# Antibody Fv mutations against a bacterial DUF4926 domain-containing protein

Target, DUF4926 domain-containing protein: MRFELYTDVTLACDLPEHRLRRGDIVKLVEHHVAPDGTEGYSIEVFTALGSTLTVTTVPANALEALRQDEVLCARML

Starting Fv: VH: QITLKESGPTLVKPTQTLTLTCTFSGFSLSTSDIALSWIRQPPGKALEWLALINWYWFIKNNPSLKSRLTVTKDTSKNQVVLTMTNMDPVDTATYYCARLYQLRRFDYWGQGTLVTVSS VL: DIQMTQSPSSLSTSVGDRVTITCRASQGIRHVLAWYQQKPGKAPKLLIYEASKLHSGVASRFSGSGSGTDFTFTISSLQPEDVATYFCQQSFNGLITFGQGTKLEIK

The two are predicted to dock like this:
Amino acid sequence: MRFELYTDVTLACDLPEHRLRRGDIVKLVEHHVAPDGTEGYSIEVFTALGSTLTVTTVPANALEALRQDEVLCARML
Amino acid sequence: QITLKESGPTLVKPTQTLTLTCTFSGFSLSTSDIALSWIRQPPGKALEWLALINWYWFIKNNPSLKSRLTVTKDTSKNQVVLTMTNMDPVDTATYYCARLYQLRRFDYWGQGTLVTVSS
Amino acid sequence: DIQMTQSPSSLSTSVGDRVTITCRASQGIRHVLAWYQQKPGKAPKLLIYEASKLHSGVASRFSGSGSGTDFTFTISSLQPEDVATYFCQQSFNGLITFGQGTKLEIK
């Protein structure tokens, strides 16, 4: 398992169908492995005030760990 | 209009394999926030989740039944198929297919099909 | 795994009364809980999702609250058409479990 469940990571790519962009913070809520061994995660995305915007599933390579040199910013949808 | 319909045998003998088909319309399994699930309900008892399959590549089975369950899909026919091996009279139940939205809610259900397991 | 326990198992009350049904999870599930209505011979109908959000087209007399392990479903003023079995459902850990149901009747 590449990432720990119930931790925050960032999107490594845009998800325009969900109004999400590369760099957005997402929470990992489920881990998946496809028959070919490809890993995926279900992600929950929150608004700044904590309500759920969407829950969707992405491959692990659409995700990137948070880094020490990053600060959190608010963006409008 | 979104619909789901279960089809298959209504009477199965002990030890036989049950195959049920869910035919759906009004949506596709091509979006990453939708899964199709099988759920059963023995007469007068609680609902029991069996399995789900989502648009891509992962399947979840109820761990207590996982050795008996296979879920597949046929996207050309808008169908999801449940196979359950080694049927027993305790498996007598109404079997539903239902749409799971965003992993959190079953917003559309088929009417269900009663499957009786007896000799 | 995560067990869902409903209380009471049955309830008989009068039209216009406030109805309260509870679900308790065997471990924390945040807000990942839905409530359903099921009438005899029919498939379940979604009422509430994410503990407190009303599904589209559902009457406003239905509501839900709670988080963590303790959840409450409320009908503010019981109507004759609300006679049904009600149950909760969790999907917090990717495995889905249902409460055993509460049969609601009018006396």

All structures and binding outcomes here are computational estimates, and none has been measured.

## The heavy chain at target residues 30–32 and 54–59

Trial 1 tests H:N54F (H: and L: mark the Fv's heavy and light chains, each numbered sequentially; target residues carry no prefix). H:Asn54, in CDR-H2, only grazes Thr57. The mutation is expected to help and enters the baseline, the best design so far. H:Phe54 packs against His32, while neighbouring H:Trp55 gains packing and a backbone hydrogen bond at Thr57. The ring probably fills space that asparagine leaves open.

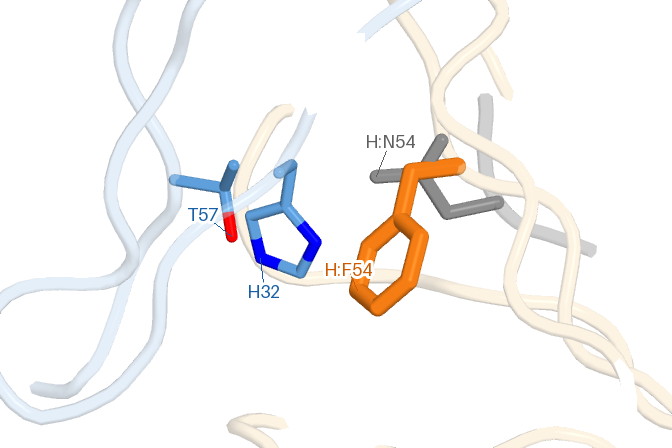
H:N54F near target His32 and Thr57, with the old side chain gray, the new one orange and target residues blue. Only one of the repeated predictions is pictured each time, with dashes for its possible hydrogen bonds; a bond that most other predictions lack is treated as absent in the text.

Trial 2 makes H:S32Y in CDR-H1, where serine hydrogen-bonds to His18, Thr56 and Thr57. The variant is a better predicted binder and becomes the baseline. Tyrosine keeps the backbone bonds to Thr56 and Thr57 and lies against Leu15, Thr57, Val58 and Pro59. This broader packing may outweigh the lost serine side-chain bonds.

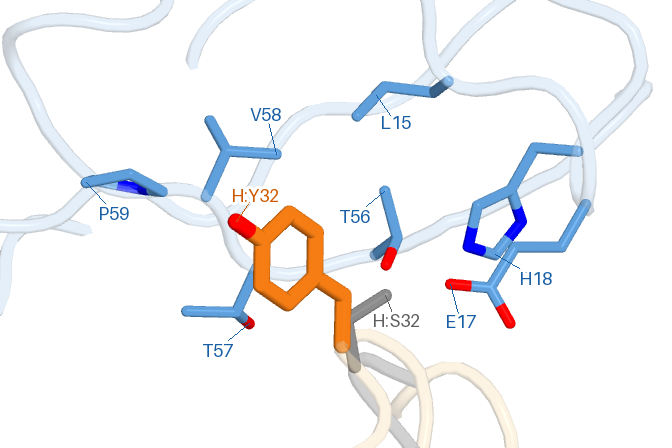
H:S32Y with target Leu15, His18 and Thr56 through Pro59.

Trial 3 introduces H:K60R. The lysine forms a salt bridge with Glu30, bonds to the His31 backbone and packs against Glu30 and His32. Arginine is predicted to be deleterious and is dropped. It keeps the polar contacts but loses the His32 packing, so its broader tip may fit less well.

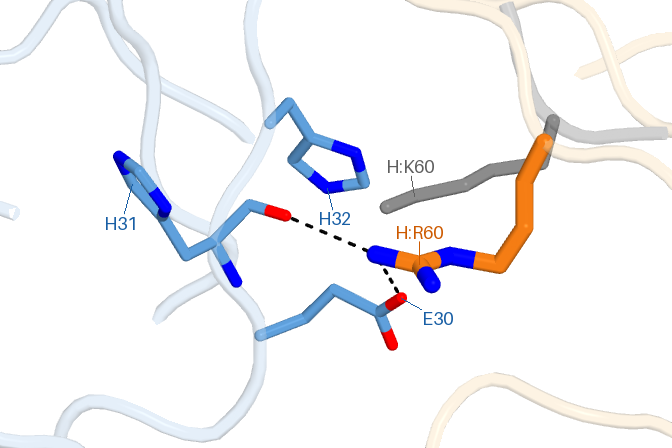
H:K60R with target Glu30, His31 and His32.

In trial 4, H:L103Q replaces a CDR-H3 leucine resting on Val55. The change is predicted to be neutral, and the baseline stands. Glutamine retains that contact and adds hydrogen bonds to Ser42 and Thr57, which may only repay the cost of burying a polar group.

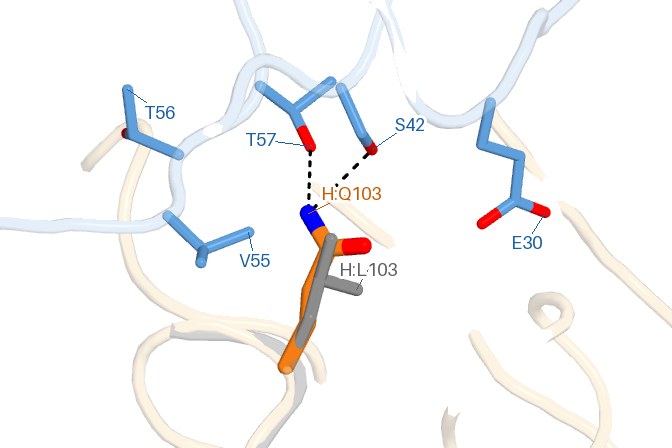
H:L103Q with target Ser42, Val55 and Thr57.

Trial 5 tests H:W55F. The tryptophan covers Thr57, Val58 and Pro59 and hydrogen-bonds to the Thr57 backbone. The mutation is expected to hurt greatly and is rejected. Phenylalanine reaches only Pro59, probably because it lacks both the indole's breadth and its NH donor.

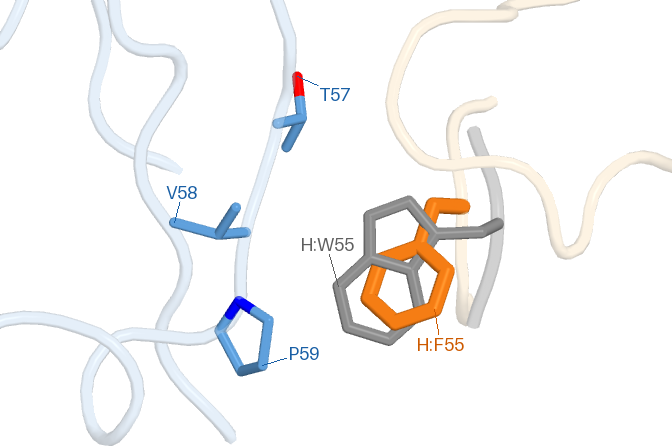
H:W55F with target Thr57, Val58 and Pro59.

Trial 6 combines H:F54S/W55K/W57M/F58L. H:Phe54 contacts His32, H:Trp55 covers Thr57 through Pro59, H:Trp57 brushes Ala34 and Pro35, and H:Phe58 spans His32 through Ala34 and Thr38 through Gly40. The result is a far poorer predicted binder and is discarded. No reliable bound arrangement emerges. Removing four aromatic side chains plausibly strips away too much packing surface, though their effects cannot be separated.

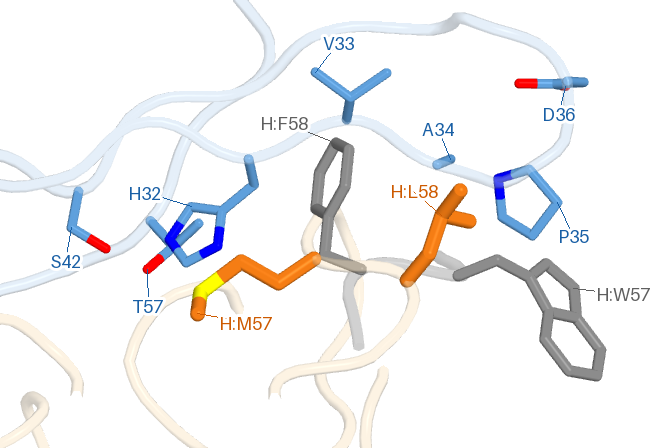
H:W57M/F58L overlaid on the earlier design's pose, near target His32 through Asp36.

## The light chain and CDR-H3 around target Glu30, Glu44 and Thr52

Trial 7 joins H:F54N/K60R with L:H31K/G94K. H:Phe54 contacts His32, H:Lys60 engages Glu30 through His32, L:His31 hydrogen-bonds to Thr52, and L:Gly94 skims Glu30. The set is predicted to be strongly deleterious and is not kept. The complex cannot be modelled with confidence. Both heavy-chain substitutions are disfavoured individually and probably contribute, while the light chain's share is unresolved.

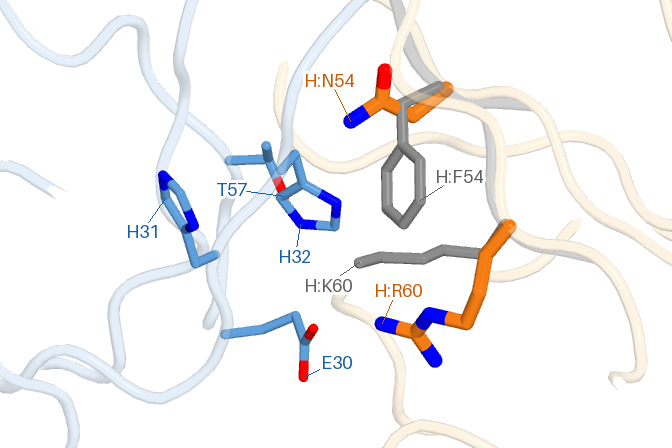
H:F54N/K60R overlaid on the earlier design's pose, with target Glu30, His31, His32 and Thr57.

Trial 8 makes L:H31W, replacing the CDR-L1 histidine bonded to Thr52. This is expected to hurt, so histidine stays. Tryptophan makes only glancing contact with Glu44, Phe46 and Thr52, apparently giving up a hydrogen bond for little packing.

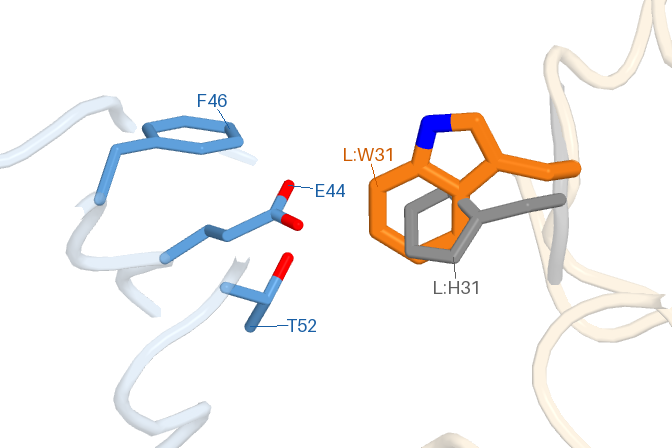
L:H31W with target Glu44, Phe46 and Thr52.

In trial 9, H:Q102W alters a glutamine that hydrogen-bonds to Thr54 and leans on Val55. The variant is a much poorer predicted binder and is set aside. Its placement on the target is uncertain, but the rigid indole may be too bulky beside this strand.

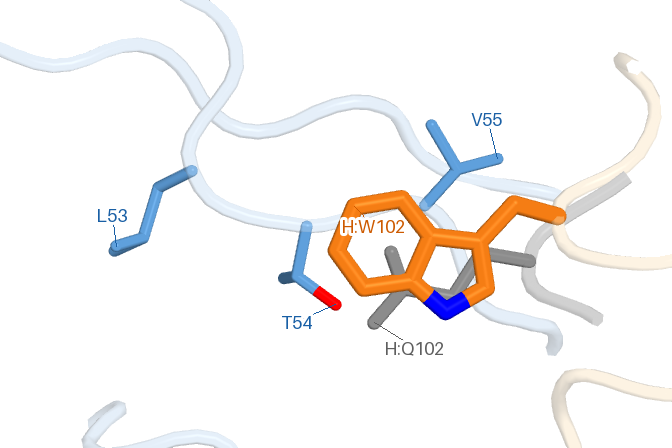
H:Q102W with target Leu53, Thr54 and Val55.

Trial 10 pairs H:F58Y/L103F/R104W with L:G94S. H:Phe58 lies across the strands around Ala34 and Gly40, H:Leu103 and H:Arg104 contact Val55, the arginine also pairs with Glu44, and L:Gly94 grazes Glu30. Together the mutations are expected to hurt severely, and none is retained. No dependable pose is found. Lost charge pairing and crowding by larger rings are both possible causes.

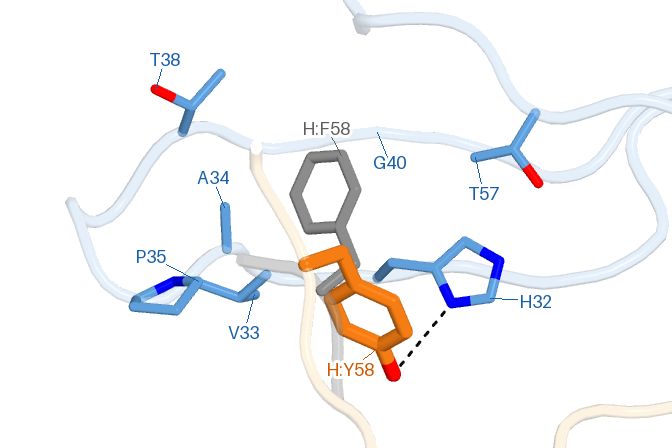
H:F58Y with target His32 through Pro35, Thr38 and Gly40.

Trial 11 tests L:R30H at the other arginine that forms a salt bridge with Glu44. The mutation is predicted to be deleterious, leaving the baseline unchanged. Histidine makes no persistent target contact, presumably because it is shorter and mostly uncharged.

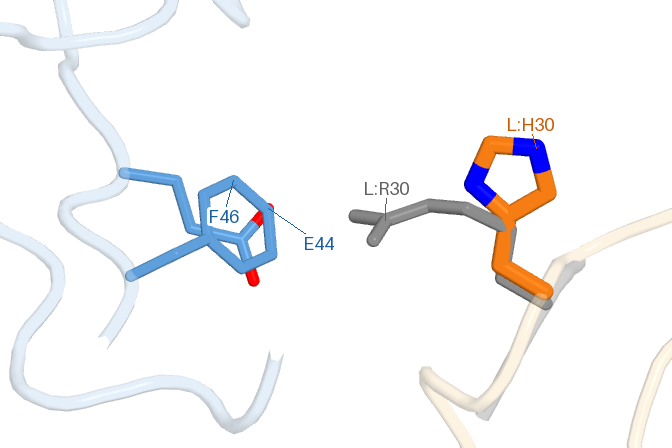
L:R30H with target Glu44 and Phe46.

## The heavy-chain loops along the target strands

Trial 12 combines H:T31R/Y32S/I59N/Q102T. H:Thr31 and H:Ile59 have no lasting target contact, H:Tyr32 packs against Leu15 and Thr57 through Pro59, and H:Gln102 engages Thr54 and Val55. The combination is predicted to be beneficial and becomes the baseline.

H:Ser32 recovers its bonds to His18 and Thr56, H:Thr102 keeps only the Val55 contact, and H:Arg31 and H:Asn59 remain off the target. Elsewhere, H:Trp55 loses its hold on Thr57, while H:Trp57 settles across His32 through Ala34 and Thr38 through Gly40. This repacking of CDR-H2 may explain the gain, but no single mutation can be credited.

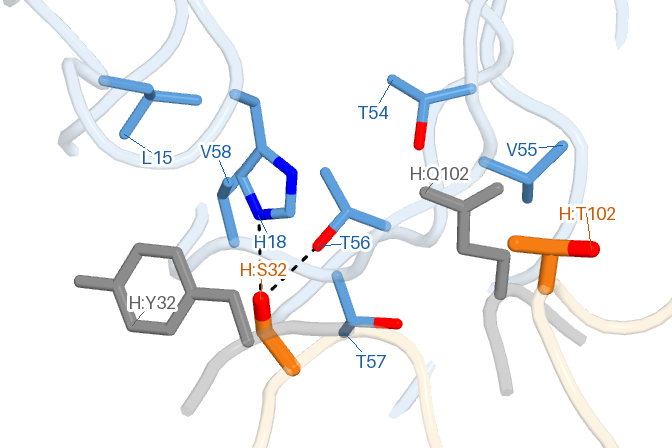
H:Y32S/Q102T with target Leu15, His18 and Thr54 through Val58.

Trial 13 applies H:K60R to this baseline, where lysine still pairs with Glu30 and bonds to the His31 backbone. The variant is a far poorer predicted binder and is rejected. Arginine preserves both interactions and adds a hydrogen bond to His32, so the contacts do not explain the loss.

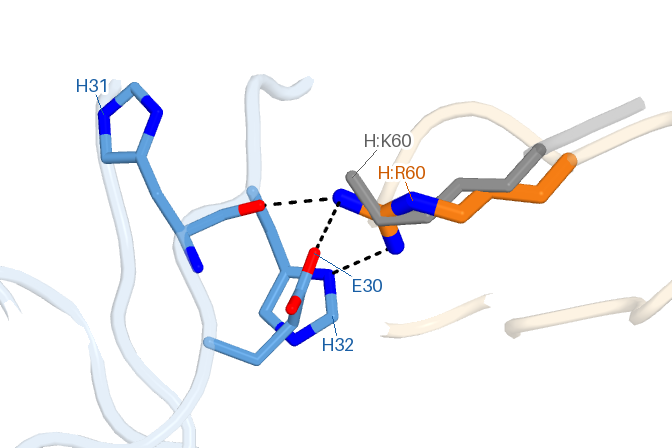
H:K60R beside target Glu30, His31 and His32.

Trial 14 makes H:S32T/Y56A/W57P/L103I. H:Ser32 bonds to His18, Thr56 and Thr57, H:Tyr56 brushes Ala34 and Pro35, H:Trp57 covers the broad patch around Ala34, and H:Leu103 rests on Val55. The set is expected to hurt and is dropped. H:Thr32 keeps the serine's bonds and H:Ile103 adds packing against Glu30 and Ser42, but H:Ala56 has no stable contact and H:Pro57 reaches only Pro35. Losing the tryptophan surface is a plausible cause, although it is not tested alone.

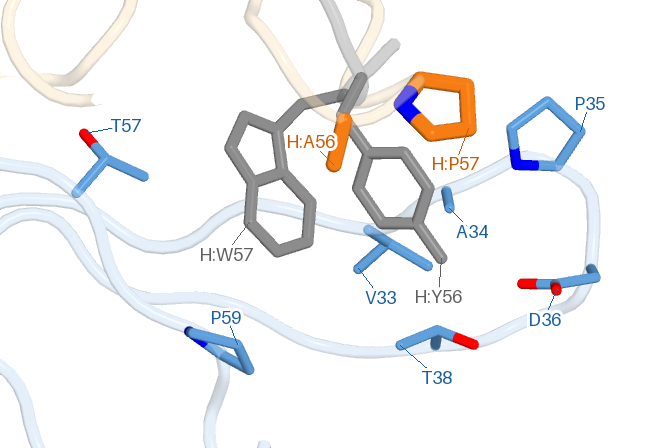
H:Y56A/W57P with target Val33 through Asp36, Thr57 and Pro59.

## CDR-L3 beside target Tyr6 and Glu30

Trial 15 introduces L:N93G at an asparagine that lightly touches Tyr6 and Glu30. It is predicted to be highly deleterious and is not adopted. Glycine makes the same faint contacts, yet H:Trp57 loses its packing on His32 through Ala34. A more flexible loop may shift how the whole Fv sits.

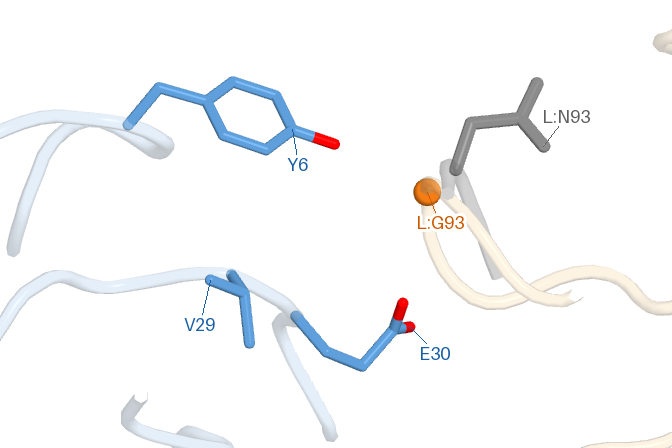
L:N93G with target Tyr6, Val29 and Glu30.

Trial 16 tests L:G94K alone, at the glycine that skims Glu30. The mutation is expected to hurt markedly, and the baseline holds. Lysine gains packing and a backbone hydrogen bond with Glu30, but no salt bridge, while L:His31 and L:Lys53 lose their bonds to Thr52. Making room for a side chain here may displace the light chain.

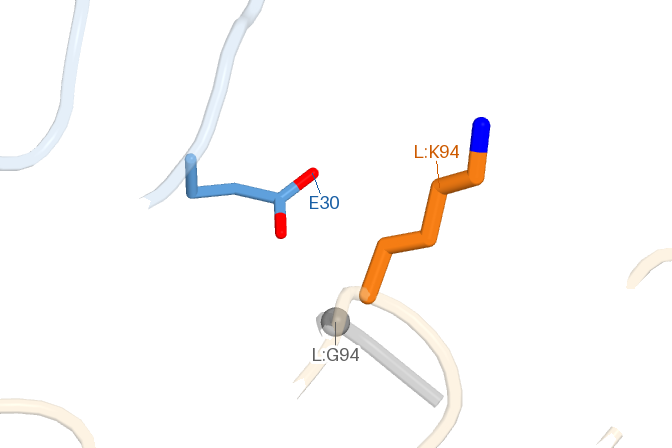
L:G94K with target Glu30.

## The whole interface

The best design is that of trial 12, which differs from the start by H:T31R/N54F/I59N/Q102T. It is a far better predicted binder than the starting Fv, and its interface is modelled with moderate confidence.

Final Fv: VH: QITLKESGPTLVKPTQTLTLTCTFSGFSLSRSDIALSWIRQPPGKALEWLALIFWYWFNKNNPSLKSRLTVTKDTSKNQVVLTMTNMDPVDTATYYCARLYTLRRFDYWGQGTLVTVSS VL: DIQMTQSPSSLSTSVGDRVTITCRASQGIRHVLAWYQQKPGKAPKLLIYEASKLHSGVASRFSGSGSGTDFTFTISSLQPEDVATYFCQQSFNGLITFGQGTKLEIK

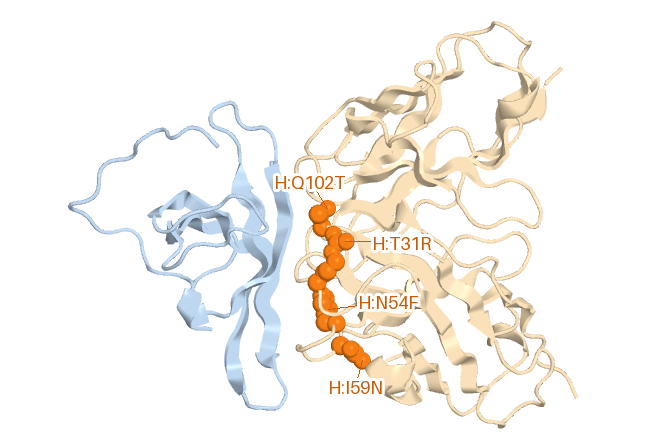
The final complex, with the target pale blue, the binder pale orange and side chains that differ from the start as orange spheres.

The predictions favour an aromatic CDR-H2 against the target strands: H:Phe54 on His32, H:Trp57 over the patch around Ala34 and Gly40, and H:Phe58 along Val33 through Pro35. At H:55 they prefer tryptophan to phenylalanine, at least before the loop repacks. H:32 holds Thr56 and Thr57 through backbone bonds, and either serine or tyrosine can serve, depending on the other residues. Val55 suits modest side chains, such as threonine or glutamine at H:102 and leucine or glutamine at H:103.

Around this packing, they favour positive partners for the target's glutamates: lysine rather than arginine at H:60 for Glu30, and L:Arg30 with H:Arg104 for Glu44. L:His31 and L:Lys53 supply hydrogen bonds to Thr52, and L:Phe92 covers Tyr6. They disfavour stripping the CDR-H2 aromatics, placing tryptophan at H:102 or L:31, and introducing glycine at L:93 or lysine at L:94, even though those two positions scarcely touch the target.